# Nanobody mutations against a YmaF family protein

Target, a YmaF family protein from Bacillota (possibly a single domain of it): MSDCDGHSQKRIVTQTHVHEFLGSVMNPEQKVEPHNHRFAGISSEAIFVEGGHVHEIFTNIDFYESHLHELGVRTGLQIPVGNNRHVHFAYGTTTFNFNHDHNFQFATLIDDPIGED

Starting nanobody (VHH, 126 residues): QVQLVESGGGLVQAGGSLRLSCAASGRTSSLQSMGWFRQAQGKEREFVATIDWNEGYKYYTNSVKGRFTISRDDATNTVYLQMNSLKPEDTAIYYCAAERYFRGPGPYSSNGYDYWGQGTQVTVSS

Backbone model:
């Protein structure tokens, strides 16, 4: 990012927006005892790409039966849901720990739950 | 384990083109993205381009947008970097990088990549 464009001497630090998220992973497909894990958190700020923006999500999923996994994913593009708000879809696979992993899919919450009328 | 092998580097005249290839082998089913970094002599390794698996989004550093195109052949787990309109400032060792798992530092940081190739030299003469 350039902070010198001929007019400004200040470093440009621009916040964008984030999304809260929560969900559950699926049962393992490997031959281990069926179970799942739950997760919640806050995404990165927006990462601009062709067609709009995405977010990165990295979190530990909950501790269950003496283990946990990490969940990391880049979302798809923004999906409008009305009132100038959007969500993002995410899917992937957790880290492989304790001889299994978990698939997941979820949508984030909206980008700005508090808006002006 | 994953091994990455780059090819396609060489010497080219300014304004010319090169196509780099990076073939991934080993336990590739868990790869989440692959891409390219470069390091010019005396400089830090910098991000060039990456492509992810979830939505197939492509990420480029600003200085190469419109000139470089990253693509992937899913059947062979090979990533290509088509470099057009090459400039002397593109001279560098180009490294293939692969990420097994997104670790939160974004696509632009080398710290997010788990596997690296040995590098291939690209030299652009004026």
């Amino acid at each position: 990012m350039s902070d010198c464009d001929g007019h400004s001497q200040k470093r440009i630090v621009t916040q964008t927006h984030v999304h809260e998220f929560l969900g559950s992973v699926m049962n393992p497909e490997q031959k281990v005892e069926p179970h799942n894990h739950r997760f919640a958190g806050i995404s990165s700020e927006a990462i601009f790409v062709e067609g709009g923006h995405v977010h990165e999500i990295f979190t530990n999923i909950d501790f269950y039966e003496s283990h946990l996994h990490e969940l990391g994913v880049r979302t798809g593009l923004q999906i409008p849901v009305g009132n100038n708000r959007h969500v993002h879809f995410a899917y992937g696979t957790t880290t492989f720990n304790f001889n299994h992993d978990h698939n997941f899919q979820f949508a984030t919450l909206i980008d700005d739950p508090i808006g002006e009328d | 384990q994953v091994q990455l092998v780059e090819s396609g580097g060489g010497l080219v005249q300014a304004g010319g083109s090169l196509r780099l290839s990076c073939a991934a082998s080993g336990r590739t089913s868990s790869l989440q993205s692959m891409g390219w970094f470069r390091q010019a002599q005396g400089k830090e390794r910098e991000f060039v381009a990456t492509i992810d698996w979830n939505e197939g989004y492509k990420y480029y550093t600003n200085s190469v947008k419109g000139r470089f195109t990253i693509s992937r052949d899913d059947a062979t787990n090979t990533v290509y970097l088509q470099m057009n309109s090459l400039k002397p400032e593109d001279t560098a060792i180009y490294y293939c990088a692969a990420e097994r798992y997104f670790r939160g530092p974004g696509p632009y940081s080398s710290n997010g990549y788990d596997y690296w190739g040995q590098g291939t030299q690209v030299t652009v003469s004026s």

The site on the target combines strand residues (E56–F58, E70, G72–R74, Y91–T93) with loop residues (S44, I47–E50, T75, G76, T95, F96). It offers a mixture of charges, hydrophobic side chains and glycines. Numbering is sequential along each chain and follows no antibody scheme.

All structures and binding outcomes here are computational predictions, and none has been measured. Each mutant is compared with the template, meaning the best design so far. The first template is the starting nanobody, which the prediction cannot place reliably on the target.

## K58P

If the binder takes on K58P in CDR2, its engagement with the target will likely be impaired. Proline removes a charge and restricts the backbone, but neither design has a dependable pose, so contacts cannot explain the loss. K58 stays.

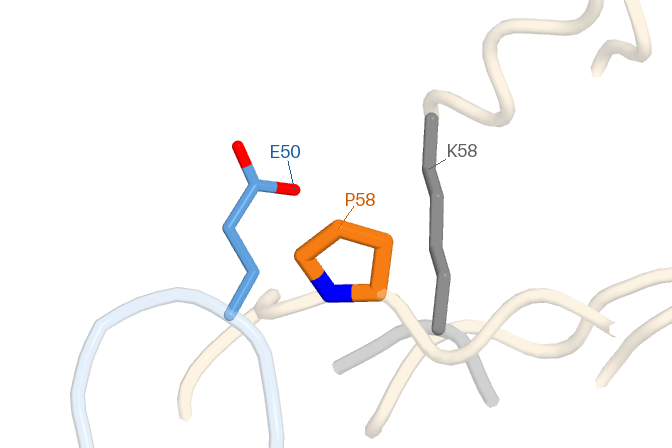
K58P near target E50, with the old side chain gray, the new one orange and target residues blue. Throughout, dashed lines are the polar contacts of just the one model drawn; the text counts only contacts that most of the models share.

## G104A

The predicted effect of G104A, in CDR3, is unfavorable. The loop may need glycine's flexibility, although the placement is too uncertain to tell. G104 is kept.

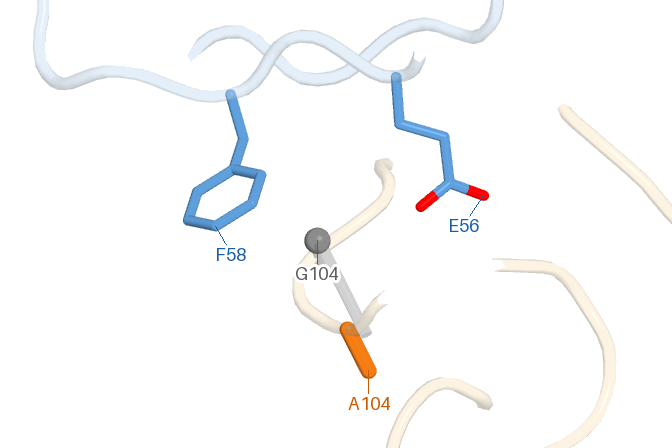
G104A with target E56 and F58.

## E55L

The computed verdict on E55L is that it makes little difference. Trading this CDR2 acid for a hydrophobic side chain leaves the pose unresolved, and the template is unchanged.

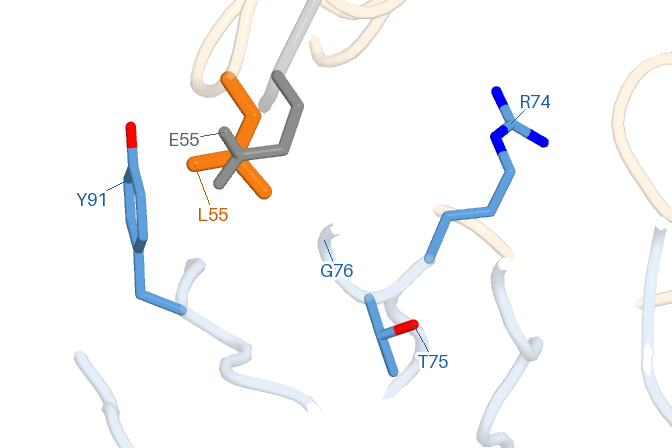
E55L with target R74, T75, G76 and Y91.

## Y108Q

With Y108Q in CDR3, binding will likely be weaker. An aromatic ring gives way to a flexible amide, but there are no trustworthy contacts to compare. Y108 stays.

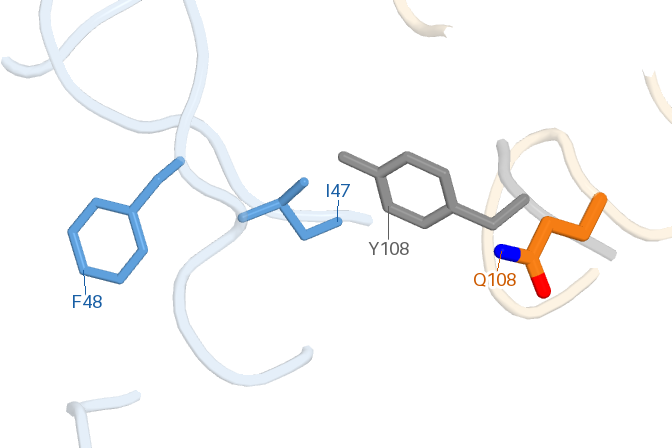
Y108Q with target I47 and F48.

## Y101L

The modelled effect of Y101L, also in CDR3, is favorable. The nanobody now settles into a defined pose, with L101 resting against target F58, E70, G72 and T95. A smaller, branched hydrophobe may fit beside the ring of F58 more easily than tyrosine does. This mutant becomes the template.

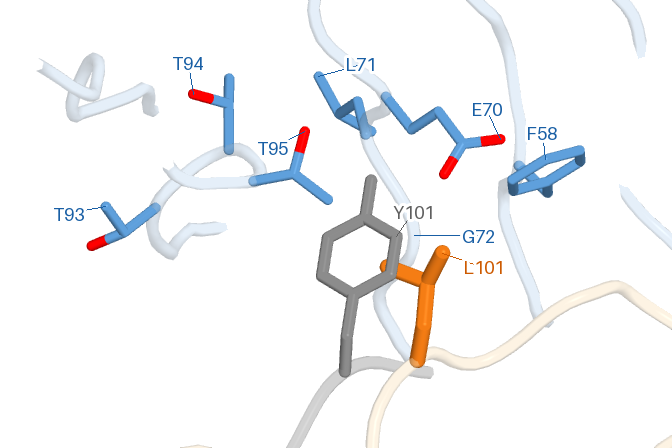
Y101L with target F58, E70, G72, T95 and their neighbors.

## G106Y

The computed verdict on G106Y is strongly detrimental. In the template, the backbone of this CDR3 glycine hydrogen-bonds to target E56; the mutant has no reliable placement. A large ring plausibly crowds a loop that must approach closely, or disfavors its backbone shape. G106 is retained.

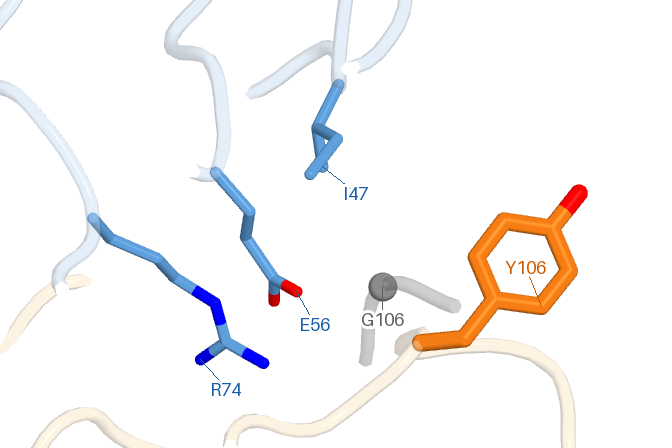
G106Y laid onto the template's pose, with target I47, E56 and R74.

## Y108D

If the binder takes on Y108D, engagement will likely suffer. Y108 only grazes target F48, yet aspartate leaves the pose uncertain. So slight a contact explains little, but since glutamine also fares worse, the ring may help to support CDR3. The mutation is dropped.

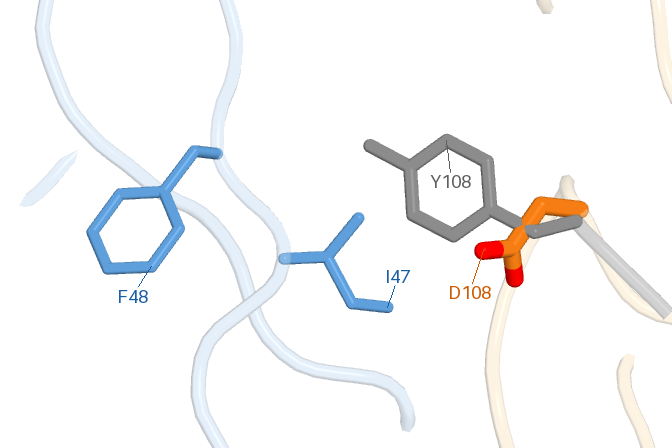
Y108D laid onto the template's pose, with target I47 and F48.

## S33T, D52W and Y57N

The predicted effect of S33T, D52W and Y57N together is very unfavorable. In the template, S33 of CDR1 just brushes target R74, while D52 of CDR2 forms a salt bridge with it. Y57, also in CDR2, lies against target V49, V54, G76 and L77 and hydrogen-bonds to the L77 backbone.

The mutant has no dependable pose. Losing the charge pair or the aromatic surface could each be costly, but the mutations cannot be judged separately. None is kept.

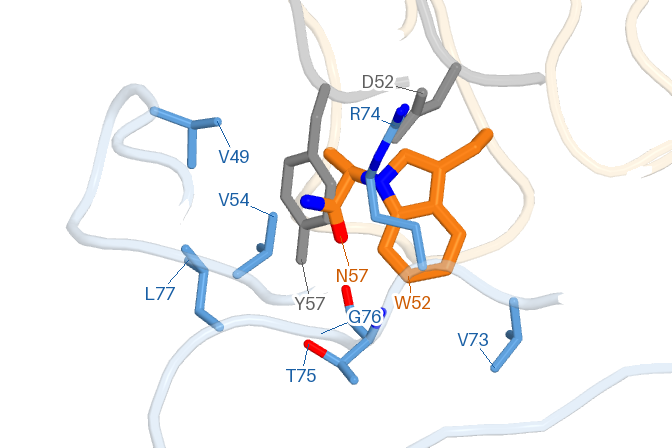
Y57N and D52W with target V49, V54, R74, G76 and L77.

## F102D

Modelling judges F102D highly detrimental. F102 in CDR3 covers target E56, G72, V73 and R74, and with aspartate the binder can no longer be placed reliably. An acid might seem a good partner for R74, but it gives up the broad ring and brings negative charge toward E56. F102 stays.

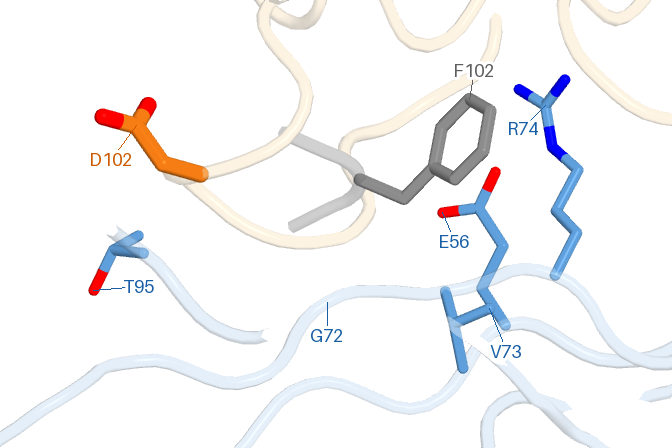
F102D laid onto the template's pose, with target E56, G72, V73, R74 and T95.

## D52Y, Y57M and Y59F

With D52Y, Y57M and Y59F in CDR2, engagement will likely be severely impaired. The set removes the acid that pairs with target R74, the ring that hydrogen-bonds to target L77, and the hydroxyl of Y59, a residue that leans on target V49. No clear pose remains. The lost salt bridge is a reasonable suspect, though this mutant does not isolate it. All three are discarded.

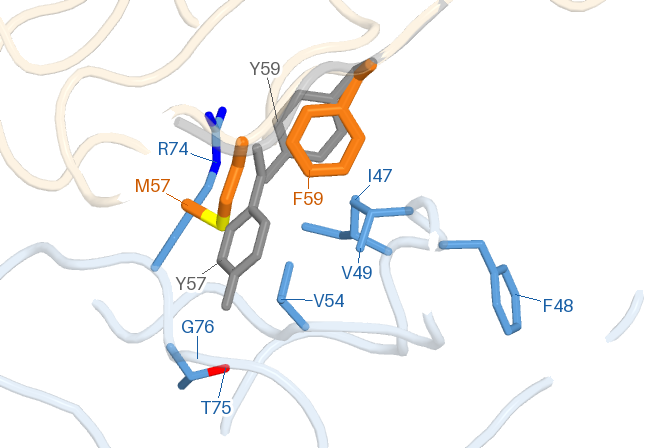
Y57M and Y59F laid onto the template's pose, with target I47, V49, V54, R74 and G76.

## F102W

The expected effect of F102W on binding is unfavorable. Tryptophan keeps the aromatic character, yet the pose that holds F102 against target E56 and G72–R74 becomes uncertain. Taken with F102D, this suggests that the spot needs a hydrophobic ring of about phenylalanine's size. The template stands.

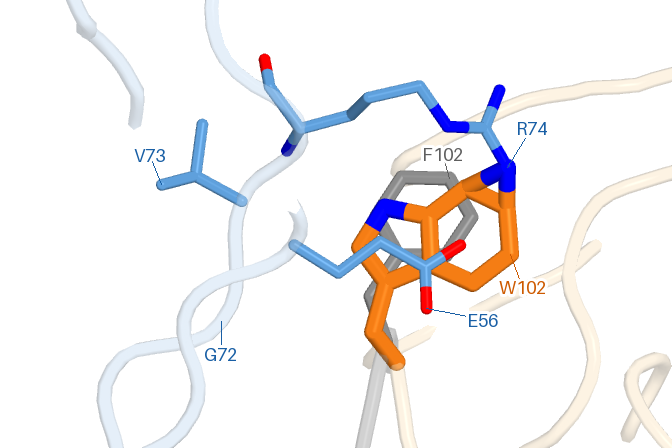
F102W with target E56, G72, V73 and R74.

## Y57F, R103K and P105L

The computed verdict on Y57F, R103K and P105L together is beneficial. F57 keeps the contacts with target V49, V54 and L77, but loses G76 and the hydrogen bond to L77. In CDR3, K103 still touches target F58 but lacks the salt bridge that arginine makes with E70.

P105 only skims target E56, whereas L105 forms a backbone hydrogen bond to it, and binder G106 gains one to target R74. Replacing proline frees a backbone NH and may let the loop fit better, although no single mutation can be credited. All three enter the template.

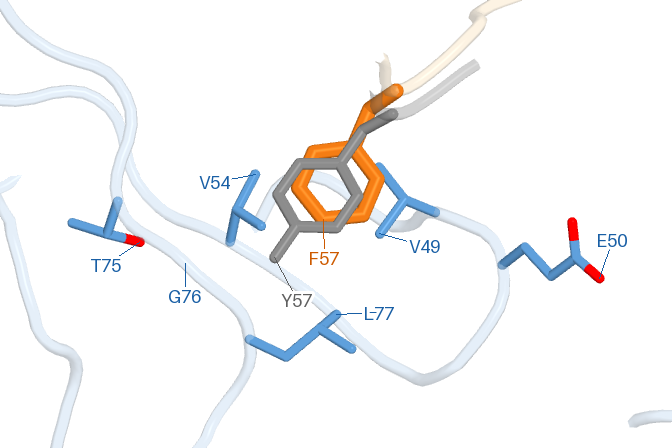
Y57F with target V49, V54, G76 and L77.

## Y59D

If the binder takes on Y59D, binding will likely weaken. Y59 sits against target I47 and V49, while aspartate makes no lasting contact. The pose shifts, binder F57 leaves target V54 and L77, and binder Q32 loses its hydrogen bond to the target's G72 backbone. A short, charged side chain is probably a poor match for this hydrophobic patch. Y59 is kept.

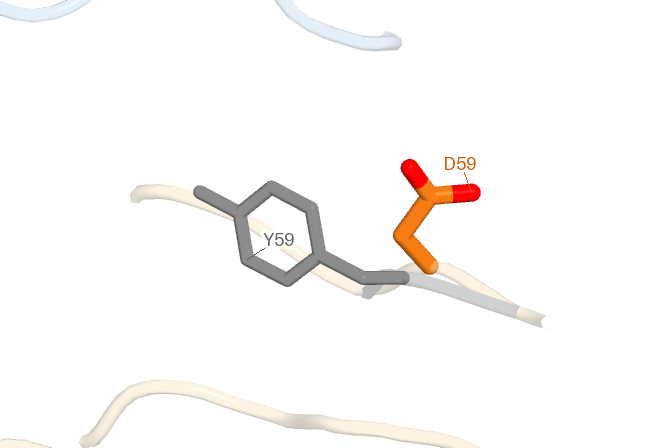
Y59D with the old binder laid onto the new pose, where no target residue is close enough to be drawn.

## E55N

The predicted effect of E55N is favorable. E55 makes only glancing contact with target T75, G76 and Y91, whereas N55 lies against Y91 and hydrogen-bonds to its backbone.

The pose shifts, and binder N54 gains hydrogen bonds to the backbone of target G72 and T93. Binder F57 trades target V49 and V54 for Y91, and binder Q32 loses its bond to G72. Since leucine at 55 changes little, albeit in an earlier template, the gain may owe more to the amide's hydrogen bonding than to removing the charge. N55 is carried forward.

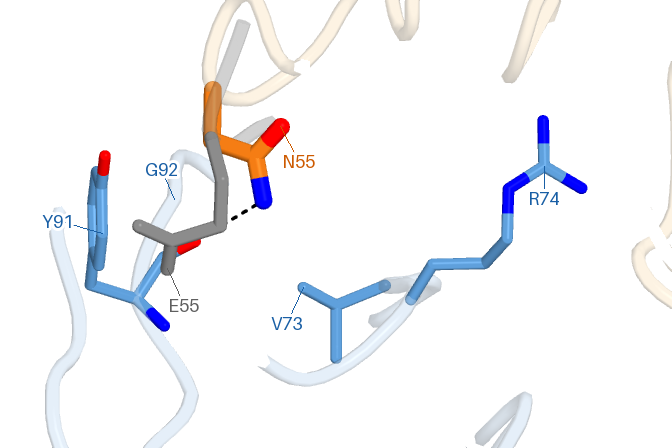
E55N with the old binder laid onto the new pose, beside target V73, R74, Y91 and G92.

## N55R, F57K and F102E

Modelling finds N55R, F57K and F102E together strongly detrimental. Charged side chains replace the amide bonded to target Y91, the ring on G76 and Y91, and the ring over E56 and G72–R74. The pose is no longer defined. This agrees with F102D, but any of the three could contribute. None is adopted.

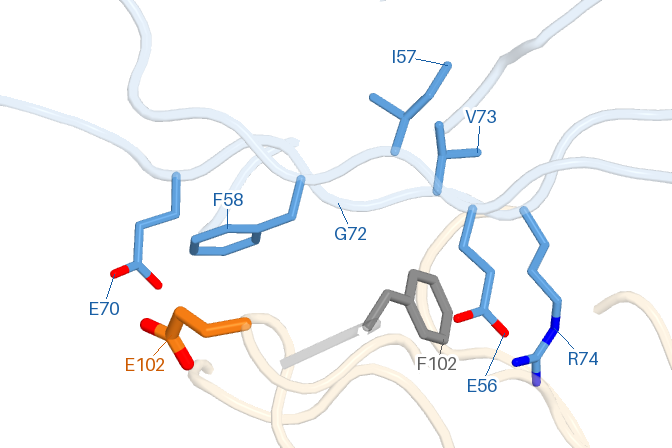
F102E laid onto the template's pose, with target E56, F58, E70, G72, V73 and R74.

## D52N

With D52N, engagement will likely be greatly impaired. D52 forms a salt bridge with target R74, while N52 holds no consistent contact and the nanobody adopts a different pose. Asparagine is nearly the same size as aspartate, so the charge is probably what matters. This also fits the losses in the combined mutants containing D52W and D52Y. D52 stays.

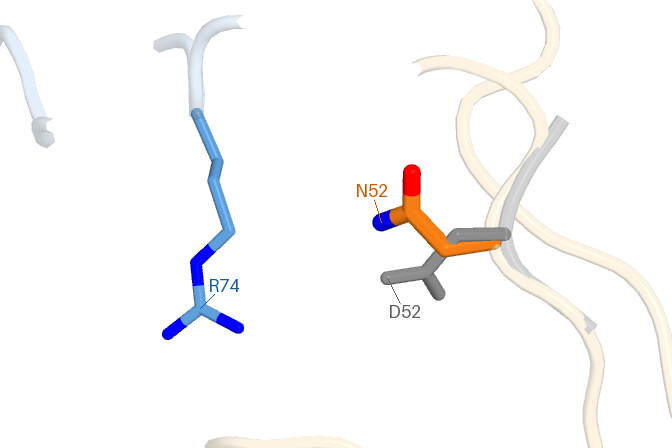
D52N with the old binder laid onto the new pose, beside target R74.

## The best design

The best design carries E55N, Y57F, Y101L, R103K and P105L: QVQLVESGGGLVQAGGSLRLSCAASGRTSSLQSMGWFRQAQGKEREFVATIDWNNGFKYYTNSVKGRFTISRDDATNTVYLQMNSLKPEDTAIYYCAAERLFKGLGPYSSNGYDYWGQGTQVTVSS

It is predicted to bind far better than the starting nanobody, with moderate confidence in the modelled interface.

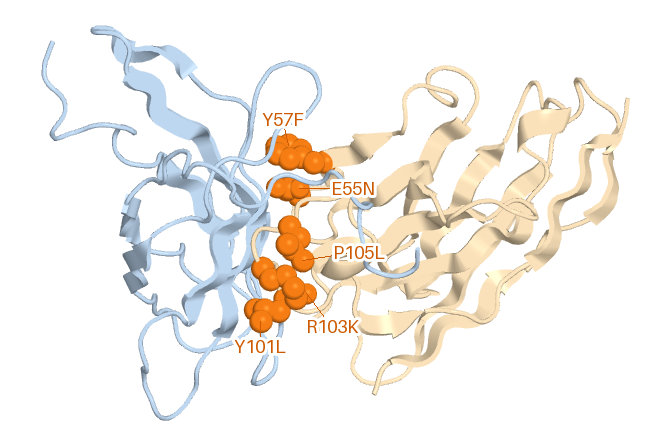
The whole final complex, with the target pale blue, the binder pale orange and the side chains that differ from the start as orange spheres.

## What the target wants from a binder

The predictions favor an interface built around target R74, with an acid at binder position 52 and phenylalanine at 102. Binder E99 also pairs with R74, though it sits close to the like charge of target E56. Further salt bridges join binder R100 to target E70 and framework K65 to target E50. Those three binder positions are untested.

In CDR3, the models favor leucine at 101 against target F58, and glycines at 104 and 106. The backbone at 103, 104 and 106 hydrogen-bonds to target E56. In CDR2, asparagines at 54 and 55 bond to the target backbone at G72, T93 and Y91. Aromatic rings cover the nearby surface, with F57 on target G76 and Y91, and Y59 and CDR3's Y108 on target V49.

The predictions argue against neutralizing D52, putting acids at 59, 102 or 108, enlarging F102 or either of those glycines, and introducing proline at 58 or glutamine at 108.